# A nanobody against a VOC domain-containing protein

The target was a VOC domain-containing protein from the Terrabacteria group.

Target sequence: MIKGINHIGMAVKSIDETLGLLSGIFGAKEIGRKAFPDIGQTSCLVVIGDSKYELMEPLGSEGIVPKFLAKNGEGFHHISLVSNDLDADCANLESHGVKIIARAGTTAFTHPKTTGGIVYEIEEIKG

Starting nanobody, numbered sequentially along the chain: QVQLVESGGGLVQAGGSLRLSCAASGLDISFYSMGWFRQAPGKEREFVAAISRGGSTNYADSVKGRFTISRDNSKNTQYLQMNSLKPEDTAVYYCAADPWDTHPNMRDAQYWGQGTQVTVSS

Structure prediction before any mutation:
């Protein structure tokens, strides 16, 4: 079952510049920062009120973030939803014609052509 | 500044119980998976237990049925209830917090406490 929003993913040119802006105007607080070299990005988790955001900046020239920035500039990349059963939720999505384009560990991504032009990340957090 | 401070360790006879606490400051644990690891002298740090933001728990096989992890977000604190303690449970126990949900055993946890000693005598 989908339980709600986990985070909003944003492709940015610089985590520090964007975090500085969001901290100044909305009181955003960094709660974690991690490099993901396998997918070519550094990510920063940010909280504004009770909502979580993932700022994604390039780590090198490869991966989805550099491609997104080149095509679209900075912007919203994906909505992450919490699932308590990833297998069941993915099966339900596929039964409605949604294409799952990547699945690794506890996460899955939908193809935006099958979800109204929006990328959804489904992340399993049991509980 | 983020701090995780463990307490409740000590010396206990085999078969006894201890309750560990980890109080967090500088972060709100409601955004974090919380966990416990332990390290005996000369051994690698090993996973003990984790509790997700949603309250789902995961345990190492060696402690299942004896240890219970819990969290109280209103007190910004997590706990490890350790029952039926054995000499092989002797270790320094570390609190861990991770804002990332990338591994259920929290092996890449971002924040760590300094540890509390648990000694189980026969």
């Amino acid at each position: 079952m989908i339980k709600g929003i986990n985070h909003i993913g944003m492709a940015v040119k610089s985590i520090d510049e964007t975090l500085g802006l969001l901290s100044g105007i909305f009181g955003a607080k960094e709660i974690g920062r991690k490099a993901f070299p396998d997918i070519g990005q550094t990510s920063c988790l940010v909280v504004i009120g009770d909502s979580k955001y993932e700022l994604m900046e390039p780590l090198g020239s490869e991966g989805i973030v550099p491609k997104f920035l080149a095509k679209n500039g900075e912007g919203f990349h994906h909505i992450s939803l919490v699932s308590n059963d990833l297998d069941a939720d993915c099966a339900n999505l596929e039964s409605h014609g949604v294409k799952i384009i990547a699945r690794a560990g506890t996460t899955a991504f939908t193809h935006p052509k099958t979800t109204g032009g929006i990328v959804y990340e489904i992340e399993e957090i049991k509980g | 500044q983020v701090q995780l401070v463990e307490s409740g360790g000590g010396l206990v006879q085999a078969g006894g119980s201890l309750r560990l606490s980890c109080a967090a400051s500088g972060l709100d644990i409601s955004f974090y998976s919380m966990g416990w690891f332990r390290q005996a002298p000369g051994k690698e740090r090993e996973f003990v237990a984790a509790i997700s933001r949603g309250g789902s728990t995961n345990y190492a096989d060696s402690v299942k049925g004896r240890f219970t992890i819990s969290r109280d977000n209103s007190k910004n604190t997590q706990y490890l209830q350790m029952n039926s303690l054995k000499p092989e449970d002797t270790a320094v126990y570390y609190c861990a917090a991770d804002p990332w949900d990338t591994h259920p055993n929290m092996r890449d946890a971002q924040y760590w406490g300094q540890g509390t000693q648990v000694t189980v005598s026969s």

All structures and effects on binding described here were computed by a prediction model, and none was measured at the bench.

## CDR3 and CDR2 near the target's C-terminal strand

The first step changed Thr102 to Pro in the binder's CDR3 and was predicted to be neutral. The threonine had only grazed target Lys34 and Phe36, whereas the proline rested against target Thr106 and Glu123. Binder Asp101 also formed a salt bridge with target Lys52. These contacts brought no net gain, and the starting design remained the current lead.

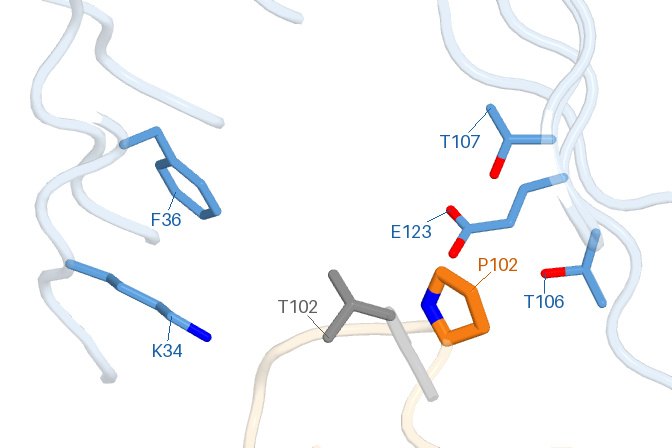
Thr102 to Pro near target Lys34, Phe36, Thr106 and Glu123, with the old side chain in gray, the new one in orange and target residues in blue. In every panel, a dashed line is a polar contact in that particular model; the description keeps to bonds found in a majority of the models.

Next door, His103 to Asn came out ahead in the prediction and became the current lead. Neither side chain touched the target consistently, so the effect may have been indirect, through the shape of CDR3. The salt bridge from binder Asp101 to target Lys52 appeared again, but it had also accompanied the neutral first step and could not by itself explain the gain.

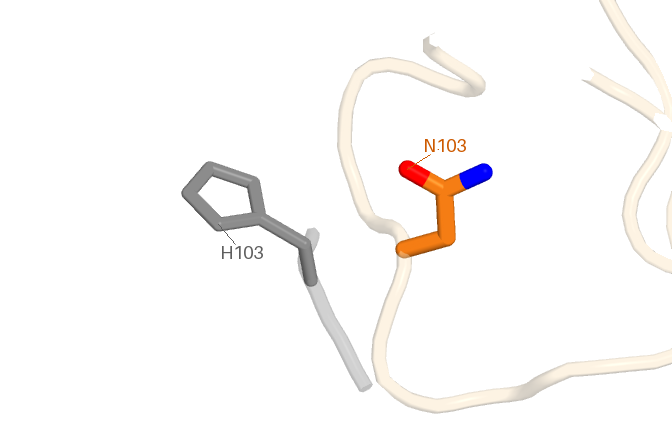
His103 to Asn, with no target residue close enough to be drawn.

In CDR2, Gly54 to Ile was predicted to make little difference and was not kept. Glycine had brushed the target's tail, Ile125 to Gly127. Isoleucine reached target Lys3, Val82 and Ile125, while binder Asn58 settled against target Gly127. There was evidently room for a hydrophobic side chain, though this one earned nothing.

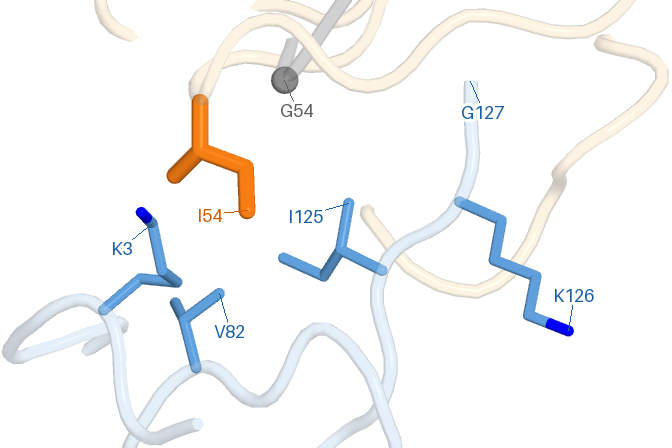
Gly54 to Ile among target Lys3, Val82, Ile125, Lys126 and Gly127.

## The three loops across the target's strands

Phe31 to Met, in CDR1, came out far behind in the prediction. The phenyl ring had lain against target Val47 and Asp50, and methionine held on to Asp50 alone. A flexible chain probably could not cover the nonpolar valine as the flat ring had.

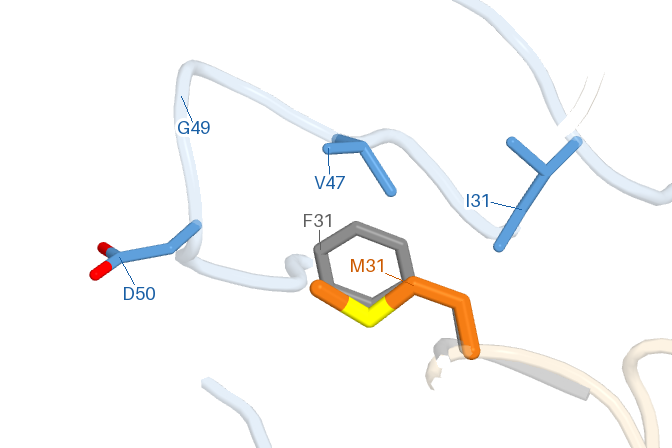
Phe31 to Met beside target Ile31, Val47, Gly49 and Asp50.

The CDR3 edit Pro99 to Glu was predicted to be strongly deleterious. Proline had sat against target Ile31 and Leu45, but with glutamate the model could not place the nanobody reliably. A charge would suit those hydrophobic neighbors poorly, and losing proline's rigid ring may also have loosened the loop.

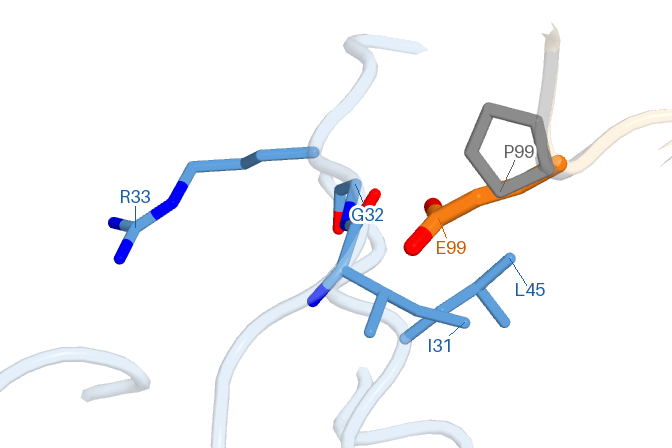
Pro99 to Glu, laid onto the earlier design's pose, with target Ile31, Gly32, Arg33 and Leu45.

One step combined Tyr32 to Ser in CDR1 with Arg53 to Lys and Gly54 to Lys in CDR2, and it came out behind in the prediction. Serine gave up the tyrosine's packing on target Ile31. Binder Lys53 kept the arginine's hydrogen bond to target Asn6, stayed near the like charge of target Lys52 and added contact with target Ile125. Binder Lys54 leaned on target Val82.

New contacts elsewhere, including hydrogen bonds from binder Pro99 and Gln110, did not compensate. Either the lost aromatic ring or the added positive charge might have been costly, but the edits were not tested separately.

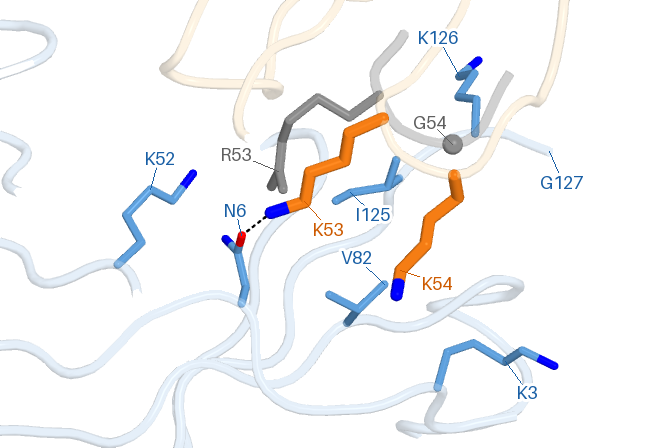
Arg53 to Lys and Gly54 to Lys near target Asn6, Lys52, Val82 and Ile125.

With Trp100 to Ile in CDR3, the design fell far behind in the prediction and no longer adopted a dependable binding pose. Tryptophan had spread over target Gly32, Arg33, Lys34, Phe36, Ser43 and Leu45. Isoleucine is hydrophobic too, but presumably lacked the size and flat face to span that stretch of strands.

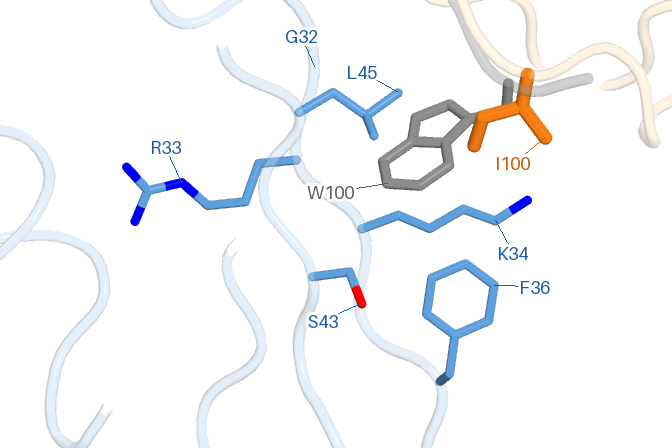
Trp100 to Ile, laid onto the earlier design's pose, with target Gly32, Arg33, Lys34, Phe36, Ser43 and Leu45.

Phe31 to Leu in CDR1, made together with Asn103 to Glu and Arg107 to Lys in CDR3, was predicted to be highly deleterious. Leucine packed against target Ile31 and Val47 but let go of Asp50, and binder Tyr32 gained a hydrogen bond to the backbone of target Ile31. Neither CDR3 position had a lasting target contact before or after. Given the methionine result, the missing ring was the likeliest cause, though indirect effects from CDR3 remained possible.

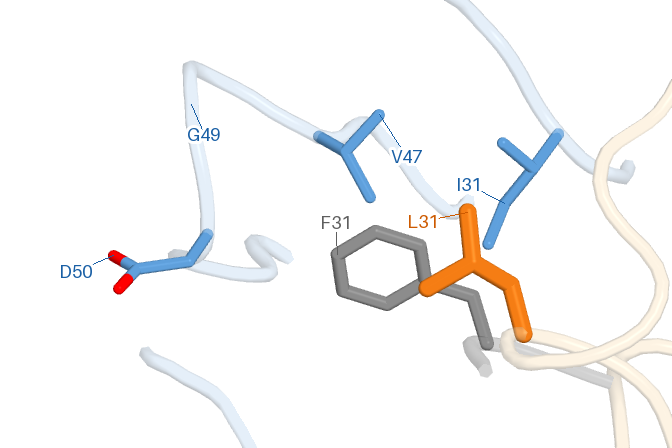
Phe31 to Leu beside target Ile31, Val47, Gly49 and Asp50.

At the end of CDR3, Tyr111 to Gly came out level in the prediction and was not adopted. Its faint contact with target Ile31 vanished, while binder Asp108 gained a salt bridge to target Lys34 and binder Gln110 a hydrogen bond to the backbone of target Arg33. This peripheral ring either contributed little or was compensated for.

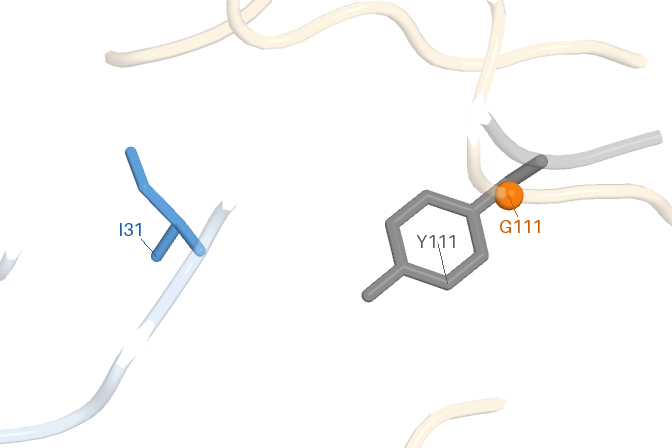
Tyr111 to Gly near target Ile31.

## The target's tail and the surface around Asn6

A step joining Ser52 to Thr and Ser56 to Leu in CDR2 with Thr102 to Asp in CDR3 was predicted to be neutral, leaving the current lead unchanged. Binder Ser52 had hydrogen-bonded to the backbone of target Lys126, which threonine merely skimmed. Leucine packed on that lysine as Ser56 had, and binder position 102 traded a light touch on target Glu123 for one on Thr106. The hydrogen bond appeared dispensable, at least in this combination.

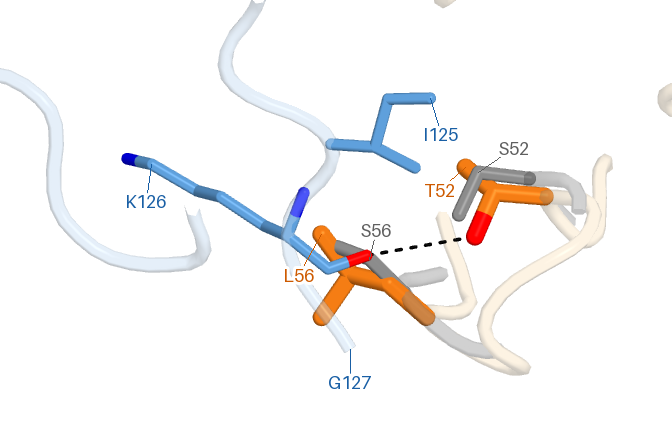
Ser56 to Leu and Ser52 to Thr beside target Ile125, Lys126 and Gly127.

Asp101 to Gly, in CDR3, was predicted to be deleterious. Aspartate had formed the salt bridge with target Lys52, although it also pressed against the like-charged target Glu123. Glycine lost both interactions and only just reached target Thr106. Relieving the repulsion apparently did not pay for having no side chain, and glycine may have made the loop too flexible.

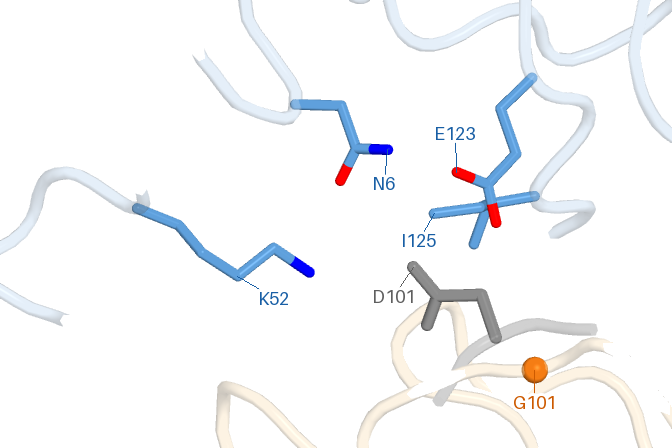
Asp101 to Gly with target Asn6, Lys52, Glu123 and Ile125.

Back in CDR2, Gly54 to Trp was predicted to be beneficial, and this design became the current lead. Where glycine had scarcely met the target's tail, the indole packed against target Ile5, Val82 and Ile125. Hydrogen bonds also formed from the backbone of binder Phe31 to target Lys52, and from binder Arg53 and Ser56 to the backbones of target Asn6 and Ile125, respectively. Since isoleucine had been neutral here, the broad ring probably filled this hydrophobic patch better and helped seat the neighboring residues.

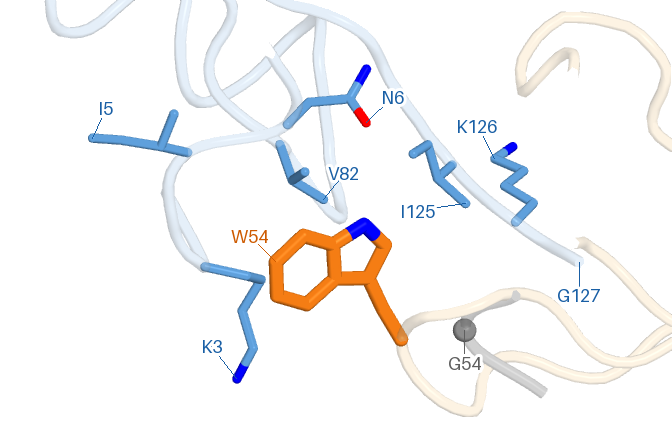
Gly54 to Trp among target Lys3, Ile5, Asn6, Val82 and Ile125.

Ser56 to Leu, now made alone, finished even with the current lead in the prediction and was set aside. The CDR2 serine's hydrogen bond to the backbone of target Ile125 gave way to packing on that residue, and contact with target Lys126 persisted. In CDR3, Thr102 moved against target Glu123, while Asp101 lost both a hydrogen bond to target Asn6 and its unfavorable closeness to Glu123. The exchanges seemed to balance.

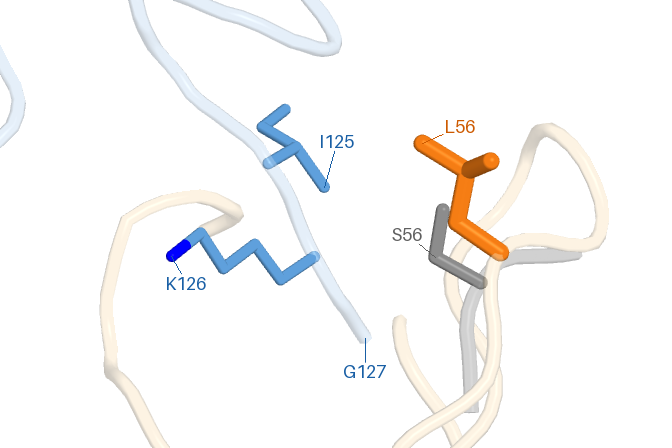
Ser56 to Leu beside target Ile125, Lys126 and Gly127.

## The loops around target Lys52 and Ile125

In CDR1, Phe31 to Tyr came out far behind in the prediction. Tyrosine preserved the contacts with target Val47, Asp50 and Lys52 and added a hydrogen bond to the backbone of target Gly49. Farther away, binder Asn58 lost target Gly127, binder Trp100 lost target Gly32, and the hydrogen bond from binder Ser56 slid from target Ile125 to Lys126. Accommodating the hydroxyl may have displaced the nanobody, although these modest shifts did not fully explain so large a loss.

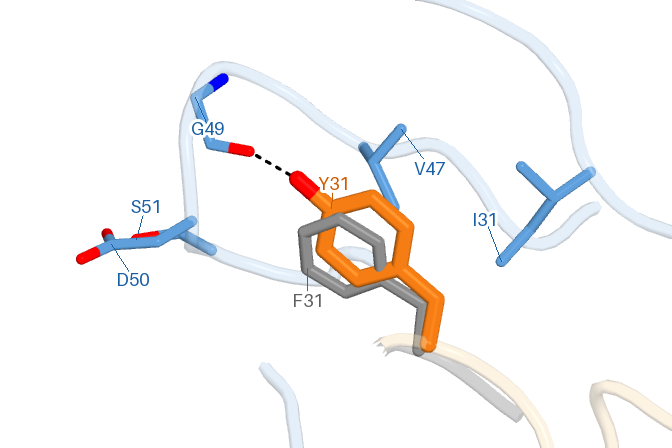
Phe31 to Tyr with target Val47, Gly49, Asp50 and Ser51.

Combining Ser52 to Asn in CDR2 with Pro99 to Leu and Thr102 to Lys in CDR3 was predicted to be severely deleterious, and no trustworthy pose emerged. Ser52 and Thr102 had made only glancing contacts, whereas Pro99 had packed on target Ile31 and Leu45 and made a backbone hydrogen bond to target Lys52. Both replacements of this proline thus coincided with loss of the pose, hinting that its shape mattered beyond hydrophobicity, but the other edits could have shared the blame.

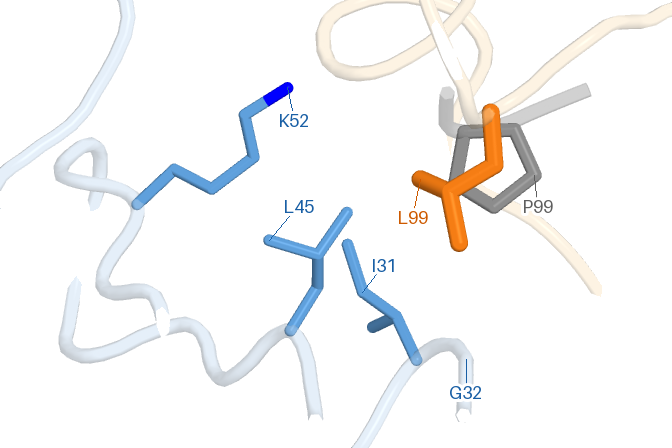
Pro99 to Leu near target Ile31, Gly32, Leu45 and Lys52.

Ser33 to Thr in CDR1, with Asp101 to His and Thr102 to Pro in CDR3, came out ahead in the prediction, and all three entered the current lead. Binder position 33 stayed clear of the target. Histidine only grazed target Lys34, giving up aspartate's bonds to target Asn6 and Lys52 and its packing on Ile125, but also escaping the repulsion from Glu123. Proline nestled against target Asn6, Val82 and Glu123, where threonine had made little contact.

Binder Pro104 gained packing on target Ile125, binder Trp54 shifted from target Ile5 to Asn6, and binder Ser56 left target Lys126. The salt bridge was therefore not essential. Pro102 alone had been neutral in the starting design, so it may have needed its new neighbors or Trp54, and no single edit could be credited.

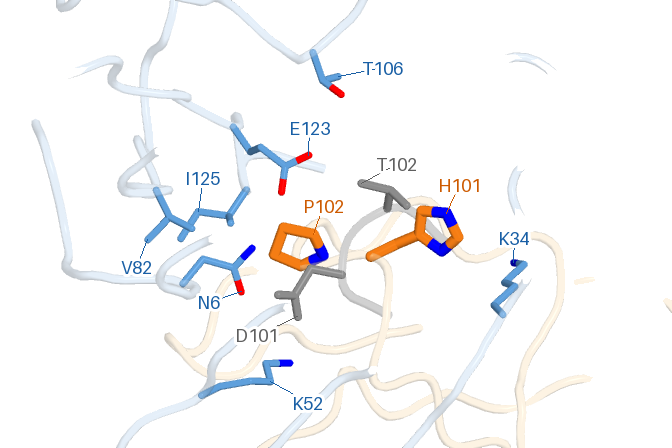
Asp101 to His and Thr102 to Pro among target Asn6, Lys34, Lys52, Val82, Glu123 and Ile125.

Ser52 to Arg, in CDR2, was predicted to be strongly deleterious. Arginine packed on target Ile125, which serine had hardly touched, and binder His101 met target Glu123. However, the hydrogen bonds from binder Phe31 to target Lys52 and from binder Ser56 to target Ile125 were lost, as was the packing of binder Pro102 on target Asn6. The long, charged side chain probably crowded a site that had tolerated threonine.

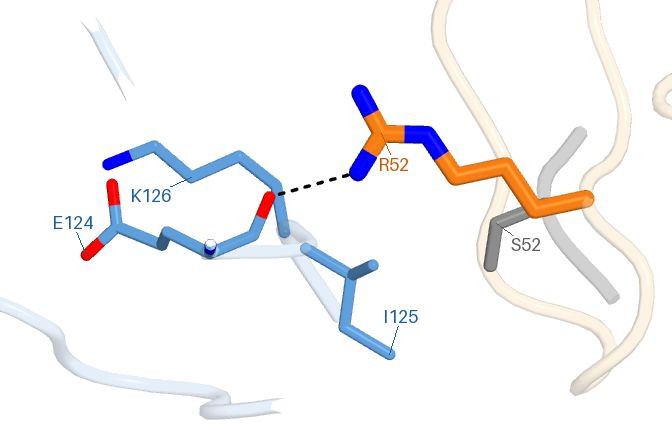
Ser52 to Arg beside target Glu124, Ile125 and Lys126.

## The whole interface

The best design carried Ser33 to Thr, Gly54 to Trp, Asp101 to His, Thr102 to Pro and His103 to Asn. It came out far ahead of the starting nanobody in the prediction, with a confidently modelled interface.

Final sequence: QVQLVESGGGLVQAGGSLRLSCAASGLDISFYTMGWFRQAPGKEREFVAAISRWGSTNYADSVKGRFTISRDNSKNTQYLQMNSLKPEDTAVYYCAADPWHPNPNMRDAQYWGQGTQVTVSS

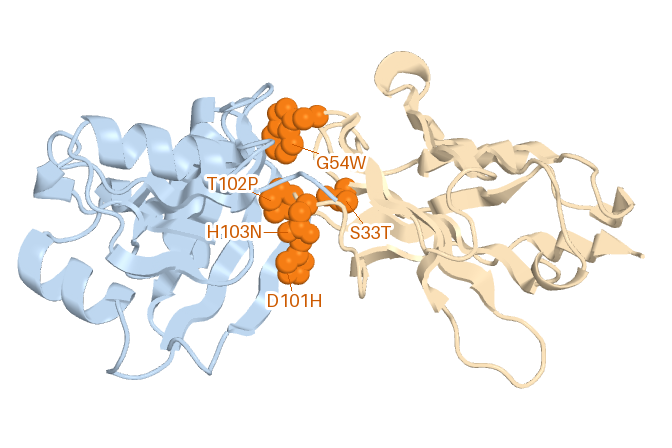
The final complex, with the target in pale blue, the binder in pale orange and the side chains that differ from the start as orange spheres.

For this target, the predictions favored aromatic rings at separate patches: binder Phe31 on target Val47 and Asp50, Trp100 across the strands bearing target Phe36 and Leu45, and Trp54 on target Val82 and Ile125. They also favored keeping binder Pro99 against target Leu45 and, as part of a combination, His101 with Pro102 near target Asn6 and Glu123. Asparagine was preferred to histidine at binder position 103 despite making no direct contact. Binder Tyr32, Arg53 and Pro104 added supporting contacts, while positions 56 and 111 tolerated the changes tried.

The predictions argued against replacing Phe31, even with tyrosine, and against shrinking Trp100, putting a charge at binder position 99, glycine at 101 or a long, charged side chain at 52. An extra hydrogen bond or salt bridge did not reliably improve predicted binding, and close-fitting nonpolar surfaces appeared to matter more.